The target is hydroxyisourate hydrolase from Eurotiomycetes.

Target sequence: MALESTNSEQLGRITDRLGLYQNQLRGSDSHSSSIPTTSSATAPAATAATMSRDPITCHVLNTLSGTPAANLRVTLTLLSGPDTVQSPLTYTATTDADGRVKNWTPLVGHSATVPAVLSALPTPDSKTNWSVRFEVGPWYEAQGVESFWPEVEVKFTVKGRGREGEEGWRHYHVPVLLGPWNYSTYRGS

Starting minibinder sequence: MLEKLTLDEIMEKAEELYEEHKDEGIEHLFVVFLYNPDTDTIIVNIIYDNEDDDFRVLERFELQ

Predicted starting complex, target first:
């Protein structure tokens, strides 16, 4: 018979299962090469400038509906960095149908793209501090949902510089598990 | 629409979904609970991401 009311037994099982998942994620990632990463079906060879993603990206899922948070306005801000970096610099974007931001548009007053800023850093271990701000209040209210948050802002540090393939280059991804009364974020891939 | 699932049943479903998707390069699988204070219900989302930038809800339940 199911034990609907034995919370401590269920909490123990949840703890055991979370440990199992963490071990599987760390120890079994060797199969990642078994499905080769293919370019999109018609993606051209890299013979011309292609639309690549910026080194900082984000993705938002609406946990209330279980679907991507599409058409959400987002602001990215370079807060600080080495003395050679002009800050603050602000960028805008709107999430796409999958709830993603892959590229940022410099806000009026500057033209420095995110890749250009990171490429200009002095060392491969240079650090810059950023924030990403999601305008979730108006977004939920447009759907008839009252949000506890007028906005959600996540600050994070990027370590590295350069272009993809160069020493020190990294991609930083900020996923958000969004809800009107709670949210979570973590460093994605 | 509202379901009575135990934590064990939810975690068993999460394990089934992990096994179904394990060859896709899973990086994280989450079981996320959202408490709706207006209806006094819990929404459960089982969410994964993988190394190919896939990030989505695999399964969703409403609990009482």

All structures here, and all verdicts on whether a change strengthens, weakens or maintains binding, are computed rather than measured.

## E51K

What happens when E51K reverses a charge in a binder loop?

Predicted affinity is essentially unchanged. E51 has no stable partner, whereas the lysine hydrogen-bonds to target S40 and the binder docks differently. A polar bond like this may do little more than replace bonds to water. The starting design is kept.

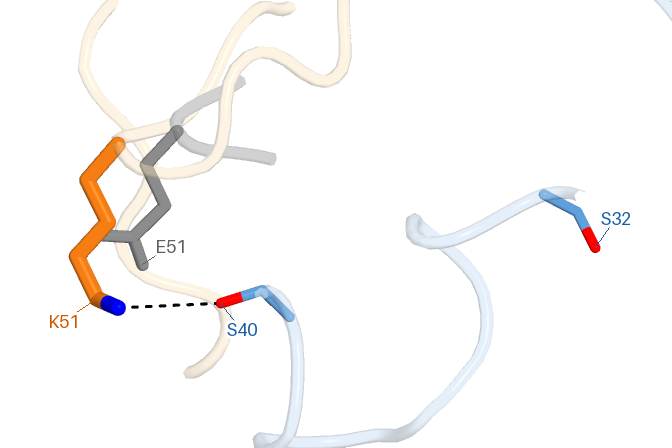
E51K beside target S32 and S40, with the old side chain in gray, the new one in orange and target residues in blue. Dashes in these pictures mark polar contacts in a single prediction; only those that persist from model to model count as bonds in the text.

## E27I/V32H

How does E27I/V32H, in the binder's first strand, affect binding?

The pair is predicted to improve binding greatly. Position 27 gives up its hydrogen bond to target S189, which the isoleucine only grazes. H32, however, rests against target T63 and L177, which the smaller valine hardly reached. The binder also settles differently, bringing its M11 against target L18 and its F33 against target L11 and I14.

Burying these nonpolar helix residues plausibly contributes, though neither change can be credited alone. This variant becomes the best design so far.

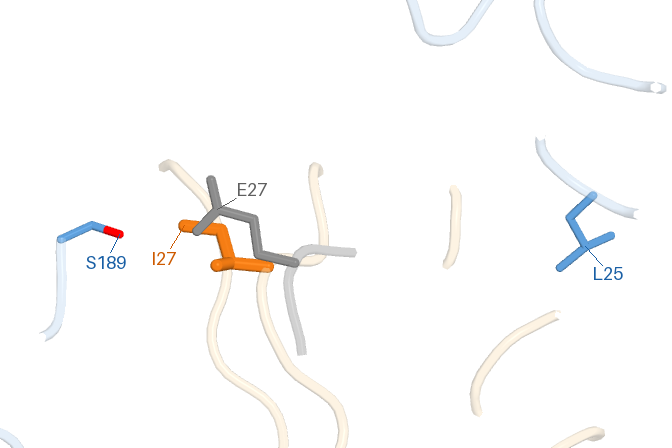
E27I with target L25 and S189.

## N36V/N45T

What comes of replacing two strand asparagines through N36V/N45T?

Predicted affinity is lower, and both asparagines stay. V36 still lies against target W181, but T45 loses the hydrogen bond that N45 makes to the backbone of target T63. Threonine may be too short to stand in for the amide. Binder L7, M11 and F33 also lose contacts with the target's helical residues, and either change could be responsible.

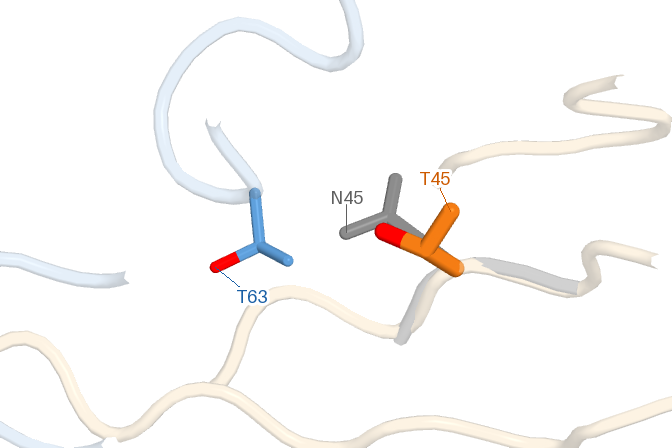
N45T near target T63, with the earlier binder overlaid on the new pose.

## N36L

And if N36L is made on its own?

It is predicted to impair binding severely. Binder N36 lies against target W181, and leucine might seem a natural partner for that ring, yet the variant cannot be placed reliably on the target. The site may prefer a flat, polar amide to a branched hydrocarbon, but there are no dependable new contacts to confirm this. N36 is retained.

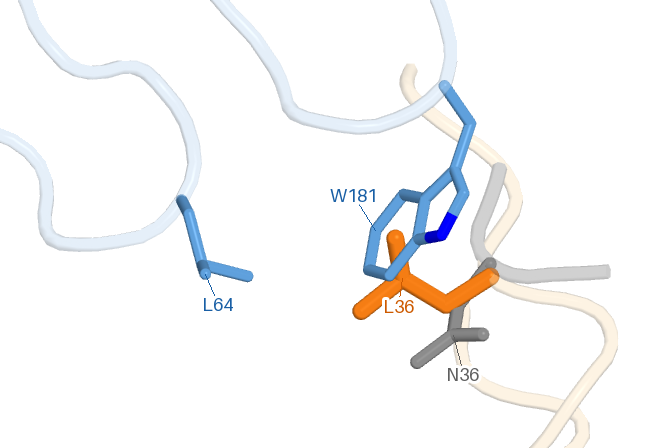
N36L with target L64 and W181, the variant overlaid on the earlier design's pose.

## I27T/I47H

How does the binder respond when I27T/I47H makes two strand positions more polar?

Predicted affinity falls sharply, and the variant is dropped. Binder I27 only brushes target S189, while I47 sits against target L177. Putting a polar ring against that leucine is a plausible cause, but no trustworthy complex emerges and the two changes cannot be separated.

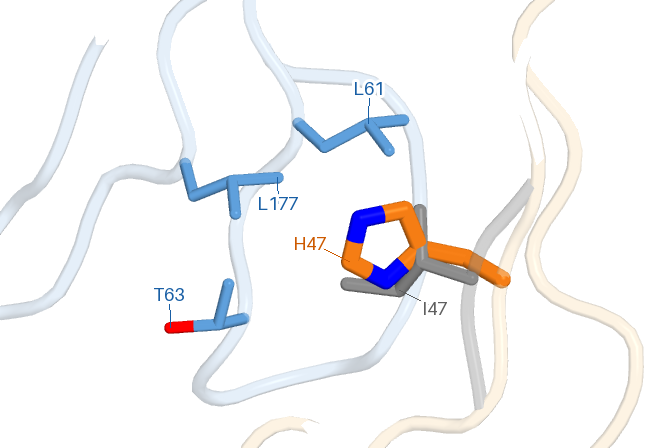
I47H with target L61, T63 and L177, the variant overlaid on the earlier design's pose.

## F55L

What does F55L, which trades a loop's aromatic ring for a smaller side chain, do?

Predicted affinity is higher. Leucine keeps the ring's contacts with target H59, L61 and L177, giving up P175. As the binder adjusts, its I47 reaches target L61 and its I27 meets target S189. Binder D53 moves its salt bridge from target R100 to target R53 and loses a hydrogen bond to target H173.

A smaller hydrophobic group seems to cover this patch while letting its neighbors seat better. F55L is carried forward.

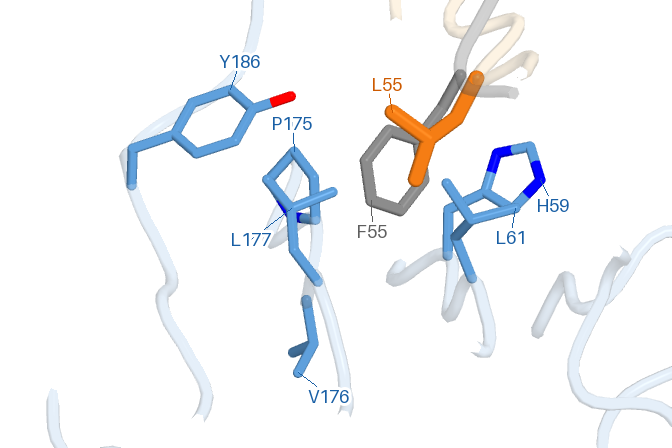
F55L among target H59, L61, P175, V176, L177 and Y186.

## I47V

Does it matter if I47V trims one carbon from a side chain in the second strand?

Yes, it is predicted to impair binding. Isoleucine spans target L61 and L177, while valine reaches only L61. Backbone hydrogen bonds from binder D53 to target R100 and from binder R60 to target T63 also disappear. The extra carbon probably helps fill the space between the leucines, and I47 stays.

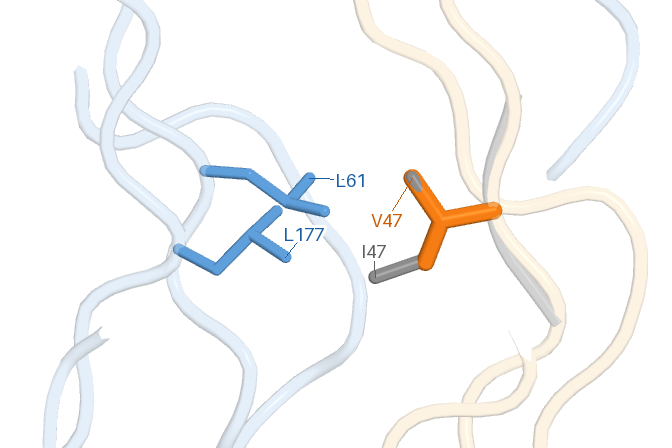
I47V with target L61 and L177, the earlier binder overlaid on the new pose.

## E15D/D40H

What about E15D/D40H, in the binder's helix and second strand?

Predicted affinity is much lower, so neither is kept. In the best design so far, E15 leans on target Y21 and D40 has a backbone hydrogen bond with target N7. The variant has no convincing docked arrangement. Aspartate is shorter than glutamate and less suited to helices, which could matter, but the histidine may equally be at fault.

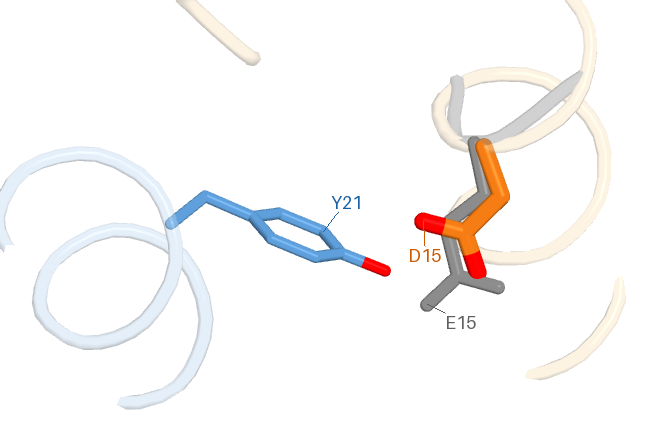
E15D near target Y21, the variant overlaid on the earlier design's pose.

## D38Y/D53P

How do the two loop changes D38Y/D53P fare?

Together they are predicted to impair binding and are set aside. Y38 lies against target W181, which aspartate scarcely reached. P53 keeps the backbone bond with target R100 and the contact with H173, but loses the salt bridge to target R53 and hydrogen bonds to H59 and S189. Binder H32 also leaves target L177. A rigid proline may suit this polar site poorly, although the tyrosine's share is unknown.

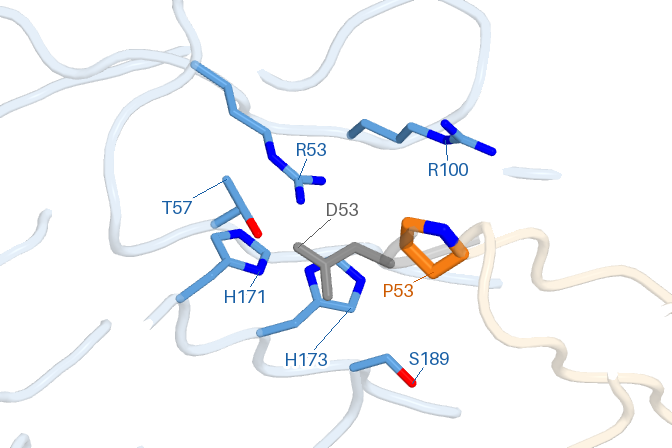
D53P with target R53, T57, R100, H171, H173 and S189.

## H32S/N50K

What is the effect of H32S/N50K, in the first and second strands?

Predicted affinity drops a long way. Binder H32 touches target T63 and L177, whereas serine only skims T63, and position 50 has no lasting contact as either residue. Binder D53 also loses its salt bridge to target R53. Lost bulk at 32 is the more visible explanation, though the added positive charge could contribute. Neither change is adopted.

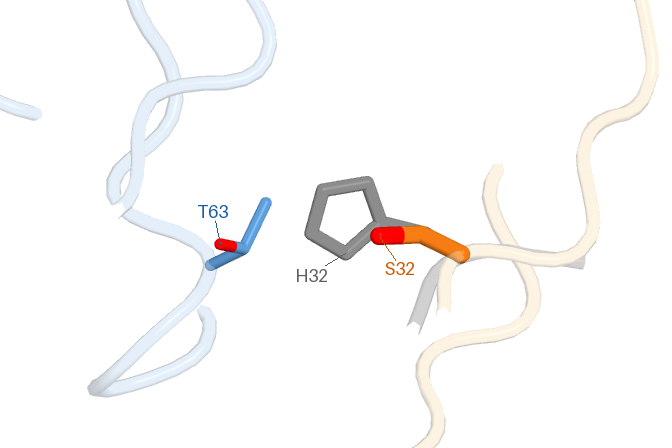
H32S near target T63, the earlier binder overlaid on the new pose.

## V31A/R60Q

Where does V31A/R60Q, in the first and third strands, leave the design?

Its predicted affinity is higher. A31 gives up valine's contact with target L18. Q60 keeps arginine's hydrogen bonds to the backbone of target T63 and L64, suggesting that these need no positive charge, though it no longer touches S65.

Binder F30, N45 and L55 gain contacts with target L177, T63 and P175, respectively, while some packing against target Y186 and S189 is lost. This mixed exchange does not clearly explain the gain. Both changes enter the best design so far.

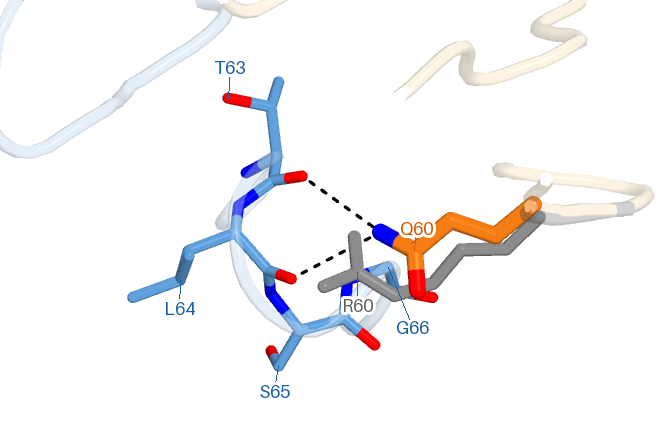
R60Q with target T63, L64, S65 and G66, the earlier binder overlaid on the new pose.

## F30S/N45V

What follows from F30S/N45V, in the first two strands?

The combination is predicted to impair binding heavily and is discarded. Binder F30 had covered target L177, and N45 had bonded to the backbone of target T63. Serine offers little nonpolar surface, and valine's side chain cannot hydrogen-bond. Either loss could matter, but the modelled complex is too uncertain to say.

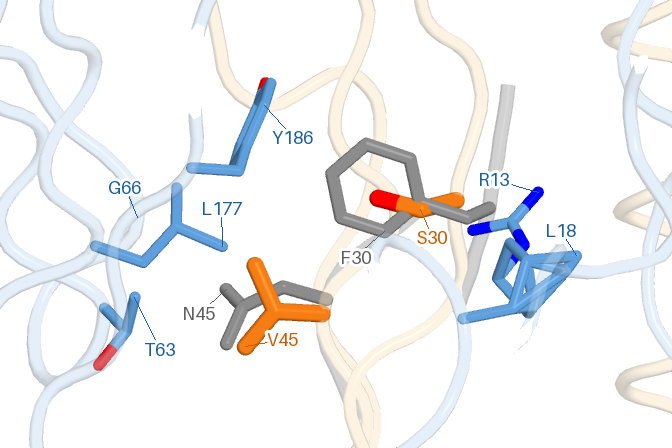
F30S/N45V with target R13, L18, T63, G66, L177 and Y186, the variant overlaid on the earlier design's pose.

## I26V

Does shortening a loop residue with I26V make a difference?

Predicted binding stays about the same. Neither side chain holds a consistent contact with the target, so the missing carbon presumably has little to do at the interface. The best design so far keeps I26.

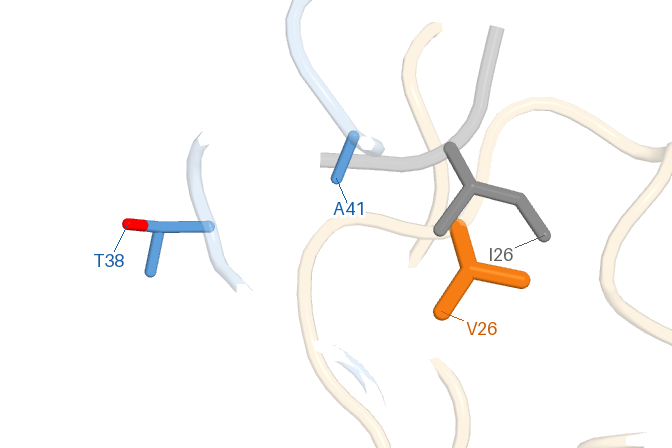
I26V with target T38 and A41.

## L29F/D53H

What happens when L29F/D53H puts rings into the first strand and a loop?

Predicted affinity holds roughly level, and the variant is not adopted. Position 29 has no regular partner before or after. H53 loses the salt bridge to target R53 but retains the backbone bond with R100 and the contact with H173. Binder H28 gains packing against target Y186, while binder I47, D49 and L55 each lose a contact. The salt bridge seems dispensable, unless gains mask its loss.

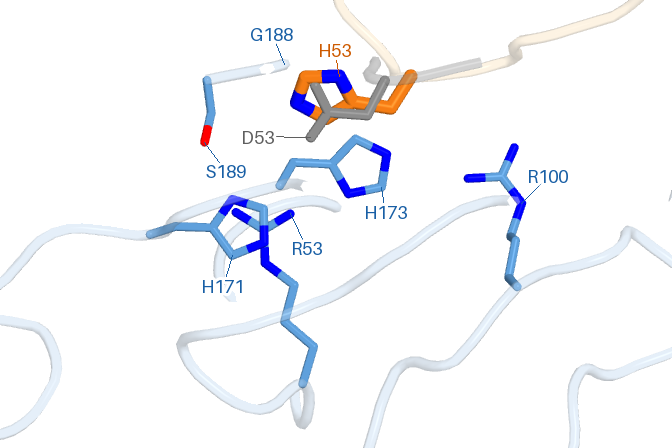
D53H with target R53, R100, H171, H173, G188 and S189, the earlier binder overlaid on the new pose.

## I26L/H28L

How does I26L/H28L, where a loop enters the first strand, turn out?

It is predicted to improve binding. Binder H28 has no persistent contact in the best design so far, but L28 nestles against target L25 and Y186. Binder L26 only grazes target S28. Binder D53 trades target R53 for a salt bridge to R100 and hydrogen bonds to H59 and H173, while binder D49 loses its bond to target Y186.

The nonpolar packing at 28 is a likely contributor, though it is not tested alone. Both leucines are carried forward.

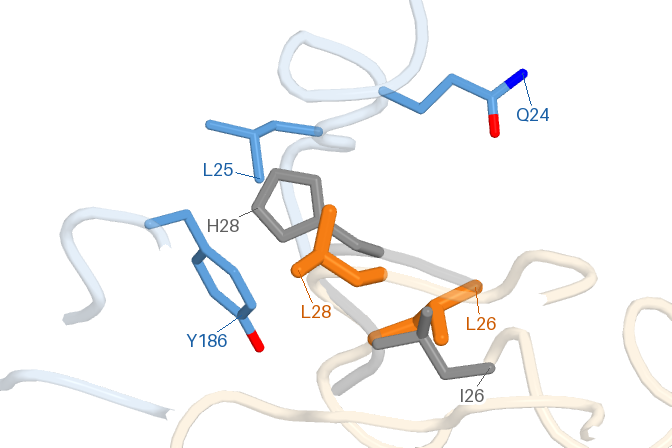
I26L/H28L with target Q24, L25 and Y186, the earlier binder overlaid on the new pose.

## L29F/F30V

What if L29F/F30V moves the phenylalanine one place along the first strand?

Predicted affinity rises. F29 merely brushes target Q22, much as leucine brushed Q24, and V30 gives up contacts with target Y21 and L177. These local contacts do not explain the result.

The benefit may be indirect: binder M11 meets target L18, binder I27 meets target G188, and binder D49 regains its hydrogen bond to target Y186, although H32 parts from target L177. This variant is now the best design so far.

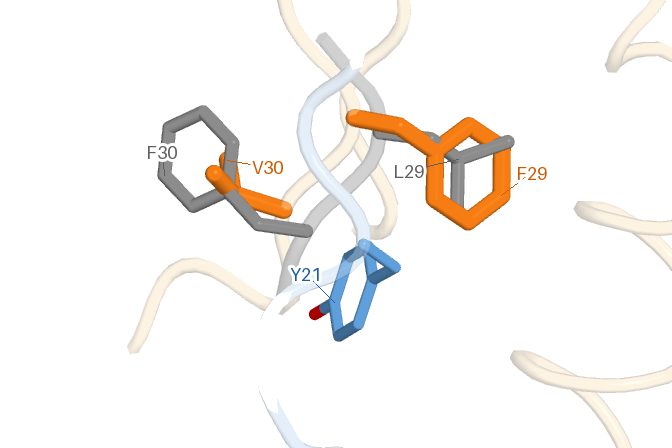
L29F/F30V near target Y21, the earlier binder overlaid on the new pose.

## D38T/N45H

How does D38T/N45H, in a loop and the second strand, compare?

Its predicted affinity is far lower, and it is not kept. T38 loses a faint contact with target W181. H45 preserves the bond to the backbone of target T63 and even adds contact with G66. However, the binder moves, separating its L7 and M11 from target I14 and L18. The larger ring may satisfy the local bond at the expense of the wider fit, though T38 cannot be excluded.

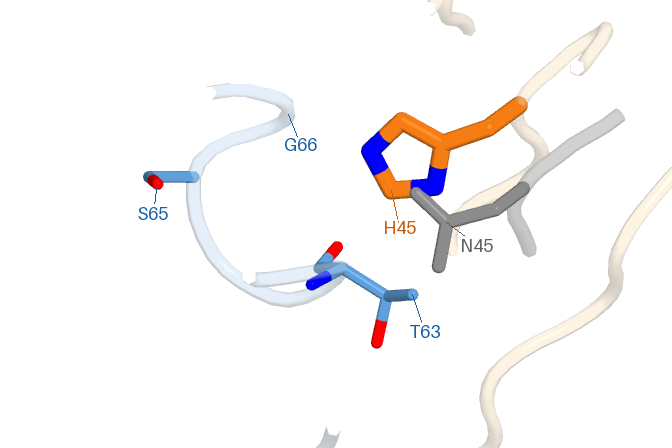
N45H with target T63, S65 and G66.

## A31V/D53H

What results when A31V/D53H restores a strand valine and puts histidine in the loop?

Binding is predicted to be about as strong as before, so the changes are left out. Neither residue at 31 engages the target consistently. H53 loses aspartate's salt bridge to target R100 and hydrogen bonds to H59 and H173. It keeps the backbone bond with R100 and lies against target H171, H173 and S189, so ring packing may offset the polar losses.

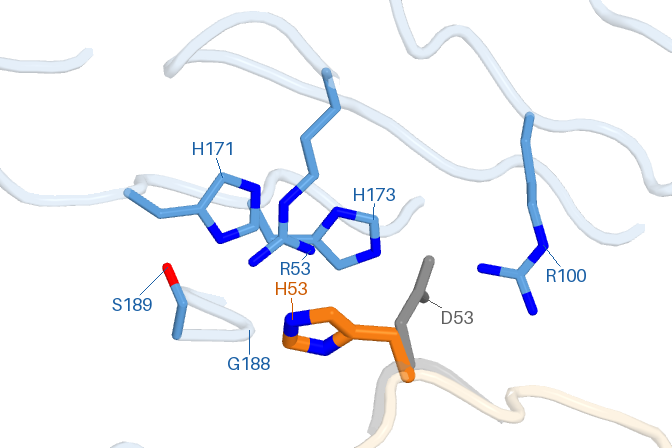
D53H with target R53, R100, H171, H173, G188 and S189, the earlier binder overlaid on the new pose.

## The resulting design

Which design comes out best overall?

It carries I26L/E27I/H28L/L29F/F30V/V31A/V32H/F55L/R60Q. Its predicted affinity is far higher than that of the start, and its interface is modelled with confidence.

Final sequence: MLEKLTLDEIMEKAEELYEEHKDEGLILFVAHFLYNPDTDTIIVNIIYDNEDDDLRVLEQFELQ

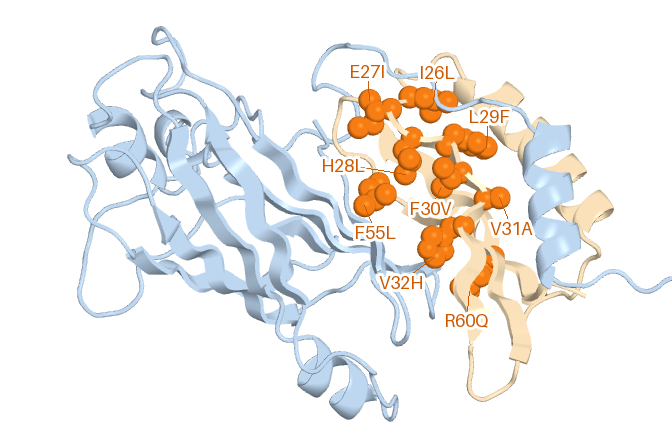
The whole final complex, with the target in pale blue, the binder in pale orange and side chains that differ from the start as orange spheres.

## The target's preferences

What does this target want from a binder?

The predictions favor well-fitted hydrophobic side chains. On target L61 and L177, binder I47 does better than valine and L55 better than phenylalanine. Binder L28 covers target Y186, and binder L34 sits against target L64, P180 and W181. Binder L7, M11 and F33 cover the target's helical L11, I14 and L18, although those binder positions and L34 are never varied.

Around target T63 and L64, the favored residues are polar: N45 and Q60 bond to the target backbone, and H32 rests on T63. Binder N36 is preferred beside target W181, and binder D49 bonds to target Y186. Binder position 53 faces target R100 and H173, where aspartate and histidine fare similarly in paired changes.

The predictions argue most directly against leucine at 36 and valine at 47. With less certainty, because the changes come in pairs, they also disfavor replacing N45, shrinking H32 to serine, placing histidine at 47 or proline at 53, and combining E15D with D40H.